# Reshaping a minibinder for adenine phosphoribosyltransferase

A phenylalanine stands out from an accessible strand of adenine phosphoribosyltransferase from Francisella tularensis subsp. holarctica. It offers a binder a greasy ring to cover, right beside backbone groups available for hydrogen bonding.

Target sequence: MNLDFIKSKIAAVPDFPKPGIMFRDITPLLADPQGLRKTAEAMAQELKNKGIQPTIIAGTESRGFIFGVALAEVLGLGFVPVRKPGKLPRATYSVKYDLEYGSDSLEIHQDAFKVTDEVLVVDDLLATGGTAKATVDLIEKTQAKVAGLIFVMELDSLGGREVLAGYNVSALIKF

Starting minibinder, 73 residues: RLEELREIARELEEEYDVEIEVDEAKGNLYVIVRPPDGSIFFLEFFDFDPDSEEDIEDVVEIVVFMIEERERR

Predicted structure:
């Protein structure tokens, strides 16, 4: 099953580098010659199971680009990057979001979507949900609809799903 | 105290995306590190006291160690 394969390729080393720490590393999944494909296929199957039919994929800079492009290829869909300020060459919408310490912002091209698009947001990890919420807010500024969000991993105790209440949120692996 | 840890994360921000989140219910700290190579690793520190200078210094030492080890490989 693809989830067992994906789990086996995420390093999990208890008490490393010292007692009282759990270390996890996605590098073996990325390095595996089938890792991106199997992860994208697992994401595609999850969407099918939930009846989610996006028309286009959006990924947040820069780790959502990796899995977002992989999923877009599997689904035969286009991909739209959501980037940090100053990196997109055409007119953008911008959203600021608060961090516990300071703030950050994200941008998307104003012409990224048709009003009929149903956008799937893809990222590697759902923690507190702040970046994902900002991404959803950007997409809705374009008048497109958010079909859902999907993540490779979730730290479920950090409340990201609650921040994204009202949206269809999926994660392949929960910690 | 936690502010010092986040300040160090901010200094690393140009090369690494470092996110620090406290799980108050469990008493854990997550440090999520996204190196410029597009990978991700994260550390879960059990029994973390955000008011303890010793705990904060331990986290800083370990995060710096982990980043330096990654760069040597």

That ring, target Phe23, lay against binder Phe41, Leu43 and Met66, while the binder's third strand paired with target Gly20, Met22 and Arg24. Each variant was built on the best design so far, the incumbent, and compared with it. All structures and binding effects here are computed and would need experimental confirmation.

## 1. Ser39 and Phe42

The first variant put glutamate in place of loop residue Ser39, which grazed target Ile26, Thr27, Leu30 and Arg63, and asparagine in place of third-strand Phe42, which rested on target Arg24, Met153, Leu155 and Phe175. Introducing the pair was predicted to lower binding sharply.

No reliable bound arrangement emerged. A charge beside greasy target residues may have been costly, though neither replacement was isolated.

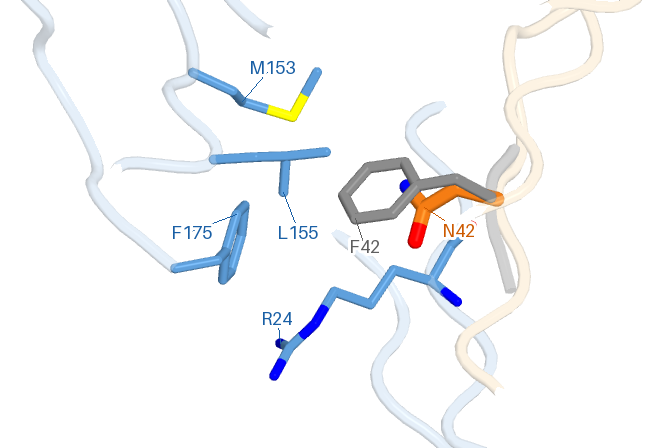
Asparagine (orange) in place of Phe42 (gray), overlaid on the earlier pose, with target Arg24, Met153, Leu155 and Phe175 in blue. Here and below, any dashes link polar atoms that lie close in one sampled model; the description keeps to bonds found in a majority of the models.

## 2. Ser39 and Ile40

Next came alanine in place of Ser39 and methionine in place of its loop neighbor Ile40, which touched target Ile26, Leu125 and Met153. The pair improved predicted binding and was carried forward.

Met40 kept those contacts and a backbone hydrogen bond to target Ile26, and also reached target Asp124. A flexible side chain, with a small nonpolar neighbor, may fit this mostly hydrophobic patch better.

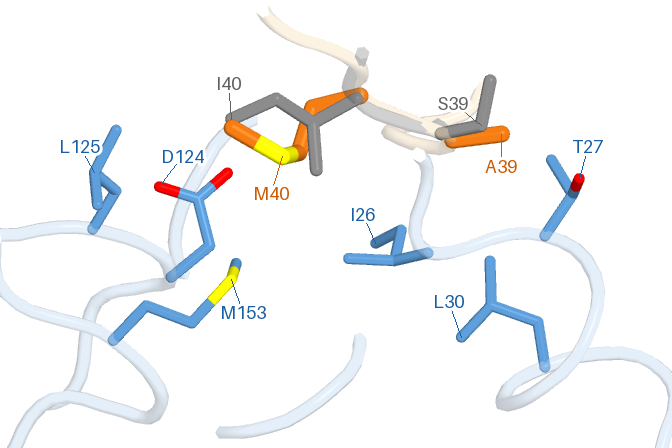
Methionine in place of Ile40 and alanine in place of Ser39, with target Ile26, Leu30, Asp124, Leu125 and Met153.

## 3. Glu21, Phe41, Phe42 and Glu44

Asparagine replaced Glu21, which touched target Thr128 and Leu158. Along the pairing strand, facing target Met22 through Asp25, valine replaced Phe41, tryptophan Phe42 and threonine Glu44. Modelled engagement of the target waned.

The backbone pairing survived and Trp42 reached target Ile10, but the binder's second helix lost contacts with target Phe16 and Pro17. Redistributing bulk along the strand may have shifted that helix.

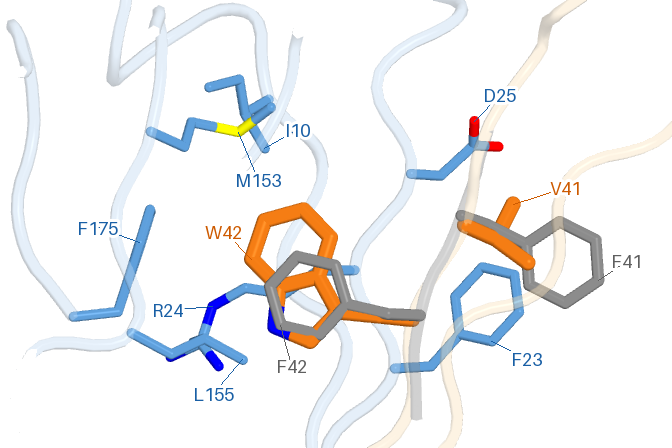
Tryptophan in place of Phe42 and valine in place of Phe41, with target Ile10, Phe23, Arg24 and Asp25.

## 4. Pro35 and Phe42

Serine went in place of Pro35, whose backbone bonded to target Ser62, and tyrosine in place of Phe42, beside target Arg24, Leu155 and Phe175. Introducing both was predicted to lower binding.

Tyr42 gained a hydrogen bond to target Arg24 but left target Phe175, and the bond to target Ser62 disappeared. Losing proline's rigidity may have loosened the loop.

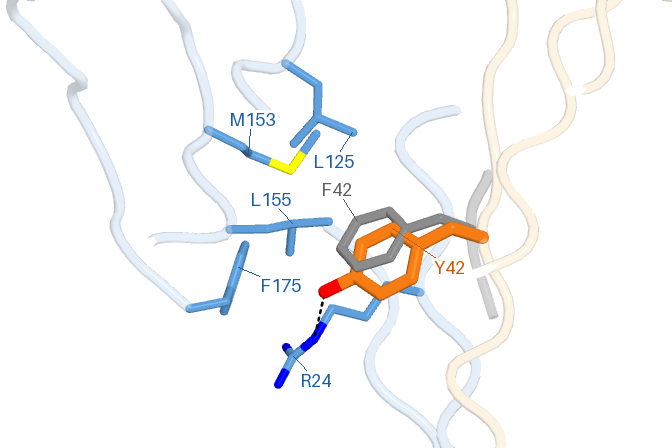
Tyrosine in place of Phe42, with target Arg24, Leu155 and Phe175.

## 5. Glu11, Asp51, Glu71 and Arg73

Lysine replaced Glu11, glutamate Asp51, leucine Glu71 and glutamine Arg73, all at helix or loop positions without lasting target contact. The set improved computed binding, making this variant the incumbent.

The new residues also stayed clear of the target. Elsewhere, target Ser157 traded its hydrogen bond from binder Asp23 to Tyr30, but the contacts offered no clear explanation.

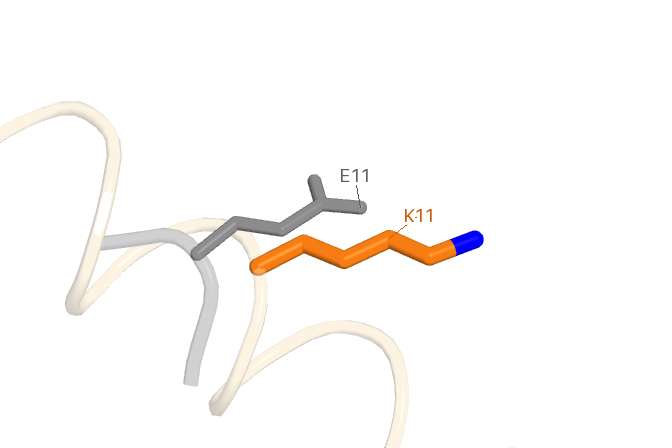
Lysine in place of Glu11, with no target residue near enough to draw.

## 6. Glu19

Glutamine went in place of first-strand Glu19, which formed a salt bridge with target Arg63. Predicted engagement waned.

Gln19 only brushed target Ala127 and Thr128. Since glutamine is about the same size as glutamate, the missing negative charge was the likely cause.

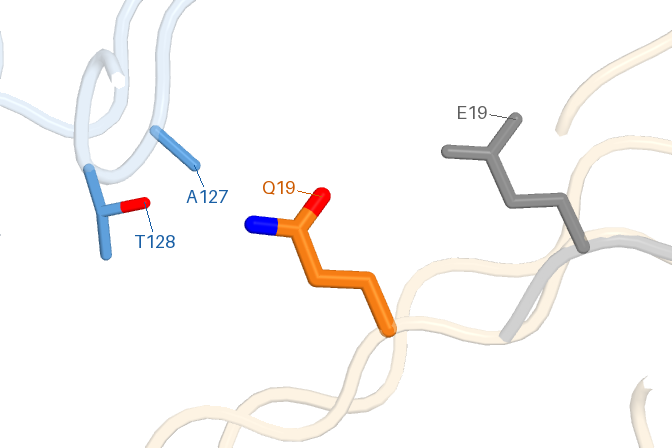
Glutamine in place of Glu19, with the old binder overlaid on the new pose near target Ala127 and Thr128.

## 7. Arg34, Ala39, Phe42 and Leu43

Glutamate replaced both Arg34, salt-bridged to target Asp124, and Ala39, near target Leu30. Isoleucine replaced Phe42, opposite target Arg24, and arginine replaced Leu43, which covered target Ile21 and Phe23. Introducing these was predicted to lower binding drastically.

The binder could not be placed with confidence. New charges against hydrophobic surfaces and an acid facing target Asp124 were all plausible causes.

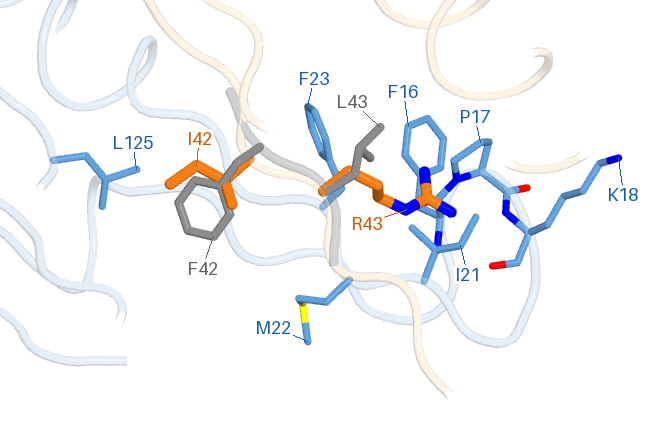
Isoleucine in place of Phe42 and arginine in place of Leu43, overlaid on the earlier pose, with target Ile21, Phe23 and Leu125.

## 8. Arg6, Glu21, Asp37 and Met40

Glutamine replaced Arg6, which leaned on target Glu100 and Tyr101. Tyrosines replaced Glu21, near target Thr128; Asp37, near target Ile66; and Met40, nestled among target Ile26, Leu125 and Met153. The combination greatly weakened predicted binding.

Tyr40 hydrogen-bonded to target Asp124 but lost target Leu125, and Gln6 merely skimmed target Tyr101. The new polar bond may not have repaid the lost packing.

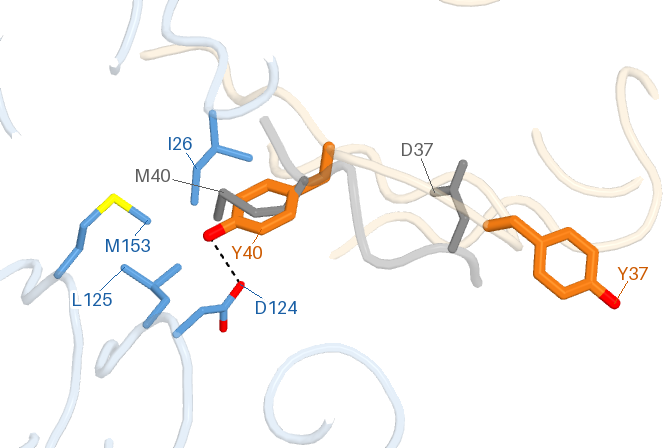
Tyrosines in place of Met40 and Asp37, with target Ile26, Asp124, Leu125 and Met153.

## 9. Glu7, Glu24, Asp37 and Phe46

Methionine replaced Glu7, histidine Glu24 and tryptophan Asp37, where target contact was faint or absent. Glutamate replaced Phe46, which lay across target Gly20, Ile21 and Met22. Computed engagement fell steeply.

Glu46 kept the backbone bond to target Gly20 but abandoned target Ile21 and Met22. Uncovering those greasy side chains probably contributed.

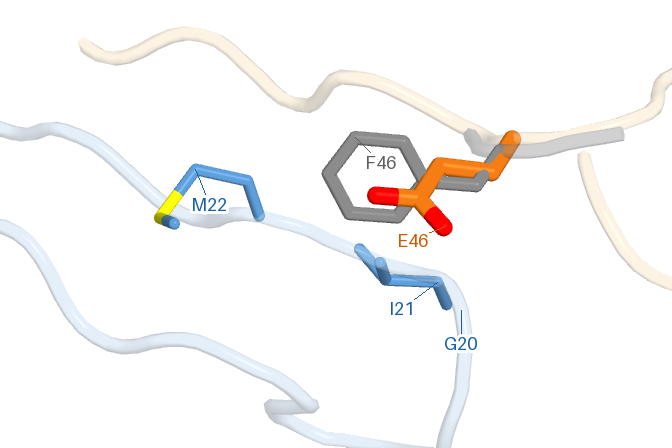
Glutamate in place of Phe46, with target Gly20, Ile21 and Met22.

## 10. Glu7, Leu43, Glu44 and Arg70

Histidine replaced the noncontacting Glu7, and tyrosine replaced Leu43, on target Ile21 and Phe23. Asparagine replaced Glu44, backbone-paired with target Met22, and glutamine replaced Arg70, salt-bridged to target Asp25. Introducing the set was expected to lower binding.

Tyr43 and Asn44 kept their predecessors' partners, while Gln70 touched target Phe23 and gave up the salt bridge. That loss was one possible cause among several.

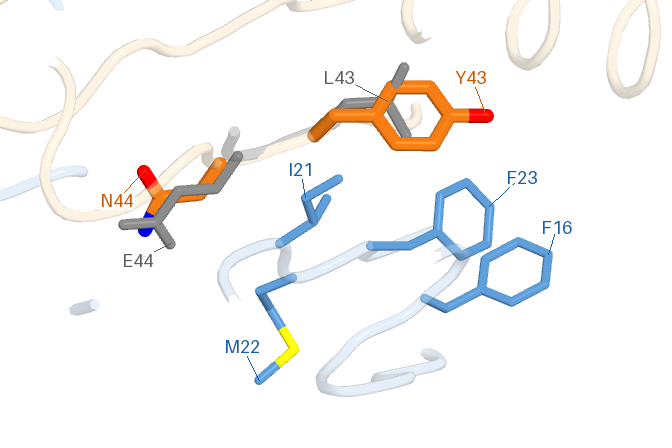
Tyrosine in place of Leu43 and asparagine in place of Glu44, with target Phe16, Ile21, Met22 and Phe23.

## 11. Lys26 and Met66

Asparagine went in place of Lys26, which grazed target Ser157, and valine in place of second-helix Met66, which touched target Phe16, Pro17 and Phe23. The pair weakened modelled binding.

Val66 no longer reached target Phe16, while Asn26 still brushed target Ser157. Valine is shorter than methionine and less comfortable in helices, and either property could have mattered.

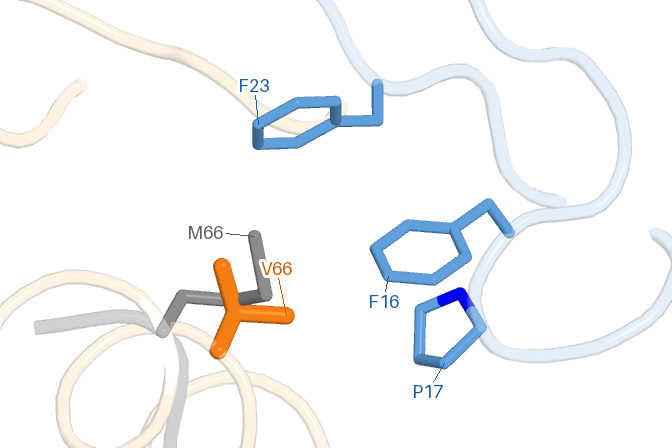
Valine in place of Met66, with target Phe16, Pro17 and Phe23.

## 12. Asp23 and Arg34

Histidine replaced Asp23, on target Thr128 and Leu158. Tryptophan replaced second-strand Arg34, which paired with target Asp124 but sat close to the like charge of target Arg63. Predicted engagement persisted roughly unchanged, and the incumbent stayed.

His23 kept the same neighbors. Trp34 lay against target Arg63 and Leu125 and hydrogen-bonded to target Asp124, so added packing and relief from repulsion may have offset the lost salt bridge.

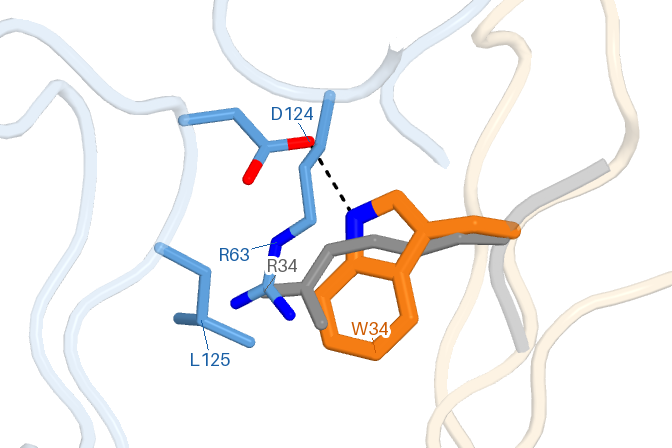
Tryptophan in place of Arg34, with target Arg63, Asp124 and Leu125.

## 13. Arg70

Lysine went in place of Arg70, the second helix's salt-bridge partner for target Asp25. Introducing it was predicted to lower binding.

Lys70 kept the bridge, although binder Pro36 lost a backbone bond to target Ser62. Charge alone seemed insufficient, perhaps because arginine's broad, flat tip meets a carboxylate with better geometry.

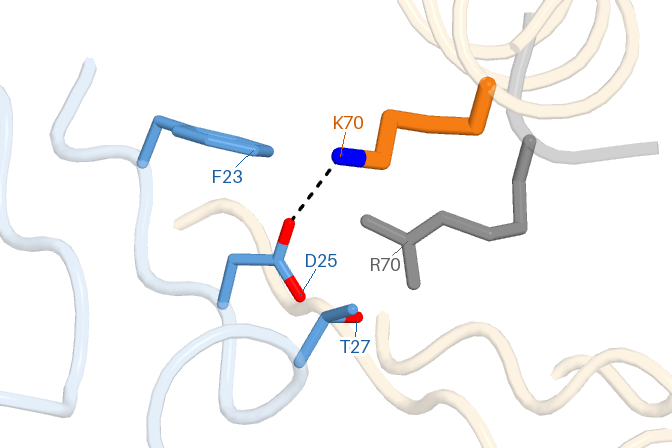
Lysine in place of Arg70, with target Phe23, Asp25 and Thr27.

## 14. Pro35

Asparagine went in place of Pro35, which in this incumbent only brushed target Ser62. The replacement severely weakened predicted binding.

Asn35 made no lasting target contact, a change too small to explain the drop. Proline restricts the backbone, so it may have held the loop in a shape suited to the target.

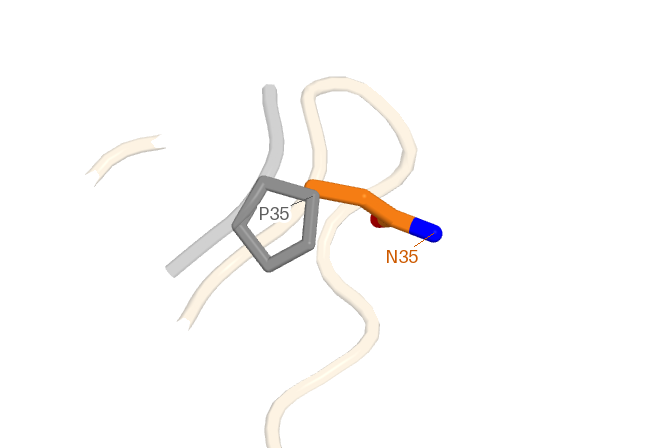
Asparagine in place of Pro35, with no target residue near enough to draw.

## 15. Phe42 and Phe45

Threonine replaced Phe42, which touched target Arg24, Leu125, Leu155 and Phe175, and glutamine replaced Phe45, on target Ile21. Modelled engagement waned dramatically.

Thr42 retained only the backbone bond to target Arg24. Gln45 still met target Ile21, but binder Phe46 no longer did. A polar amide may cover isoleucine poorly, though this variant alone could not separate the replacements.

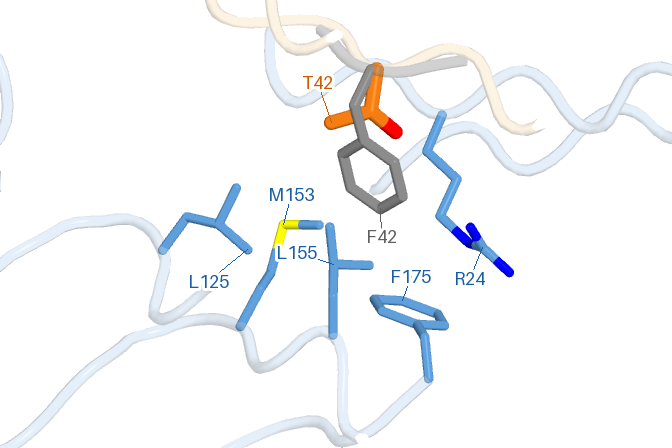
Threonine in place of Phe42, with target Arg24, Leu125, Leu155 and Phe175.

## 16. Phe42

Threonine in place of Phe42 was then tried alone, removing the same ring from target Arg24 and the adjoining hydrophobic patch. Introducing it was predicted to raise binding, and this variant became the incumbent.

The backbone bond held, binder Glu44 gained a salt bridge with target Arg24, and binder Ile32 reached target Leu155. Threonine favors strands and may have made room for these contacts. The result also pointed to Gln45 as the previous variant's liability.

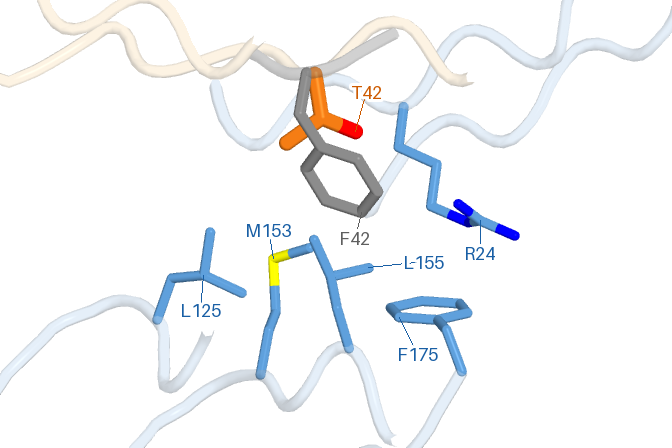
Threonine in place of Phe42, with target Arg24, Leu125, Met153, Leu155 and Phe175.

## 17. Arg1

Glycine went in place of Arg1, at the binder's tip and without stable target contact. The replacement improved computed binding and was kept.

Gly1 made no lasting contact either, so the interface did not explain the gain.

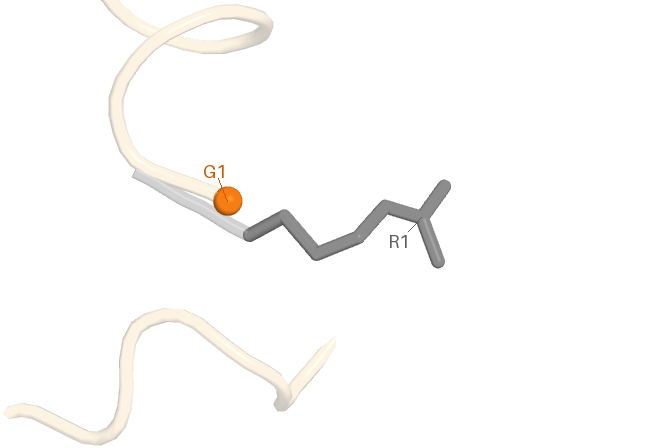
Glycine in place of Arg1, with no target residue near enough to draw.

## What the target wants from a binder

The best design was variant 17: GLEELREIARKLEEEYDVEIEVDEAKGNLYVIVRPPDGAMFTLEFFDFDPESEEDIEDVVEIVVFMIEERLRQ

It carried Gly1, Lys11, Ala39, Met40, Thr42, Glu51, Leu71 and Gln73. Its interface was confidently modelled, and its predicted binding was far better than the starting design's.

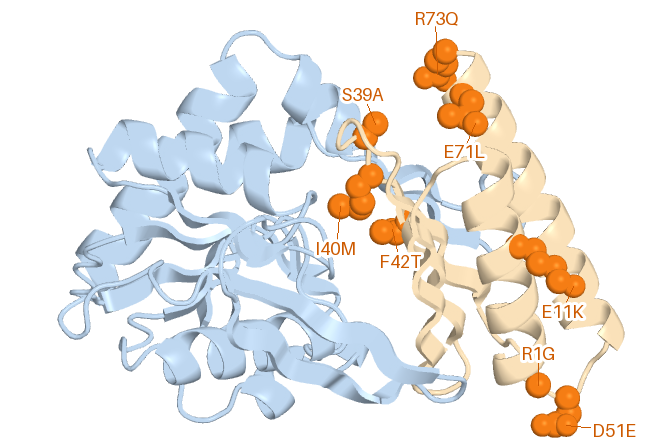
The final complex, with the target pale blue, the binder pale orange and side chains that differ from the start as orange spheres.

The predictions favored a binder whose backbone paired with target Gly20, Met22, Arg24 and Ile26. Around that seam, they favored hydrophobic cover from binder Phe41, Leu43, Phe45, Phe46 and Met66 over target Phe16, Pro17, Ile21, Met22 and Phe23, although most of this evidence came from combined replacements. Binder position 42 was the exception, doing better with threonine than with phenylalanine.

In the preceding binder loop, the predictions favored proline at 35 and the pairing of small Ala39 with flexible Met40. They also preferred arginine at binder position 70, facing target Asp25, and an acid at 19, which bridged to target Arg63 earlier and target Lys84 in the final design. Binder position 34 appeared to accept arginine or tryptophan, both able to bond with target Asp124.

The changes they disfavored most were removing Pro35 and making binder positions 45 or 46 polar. Glutamate at 39, tyrosine at 40 and arginine at 43 also looked worth avoiding, though each appeared only alongside other replacements.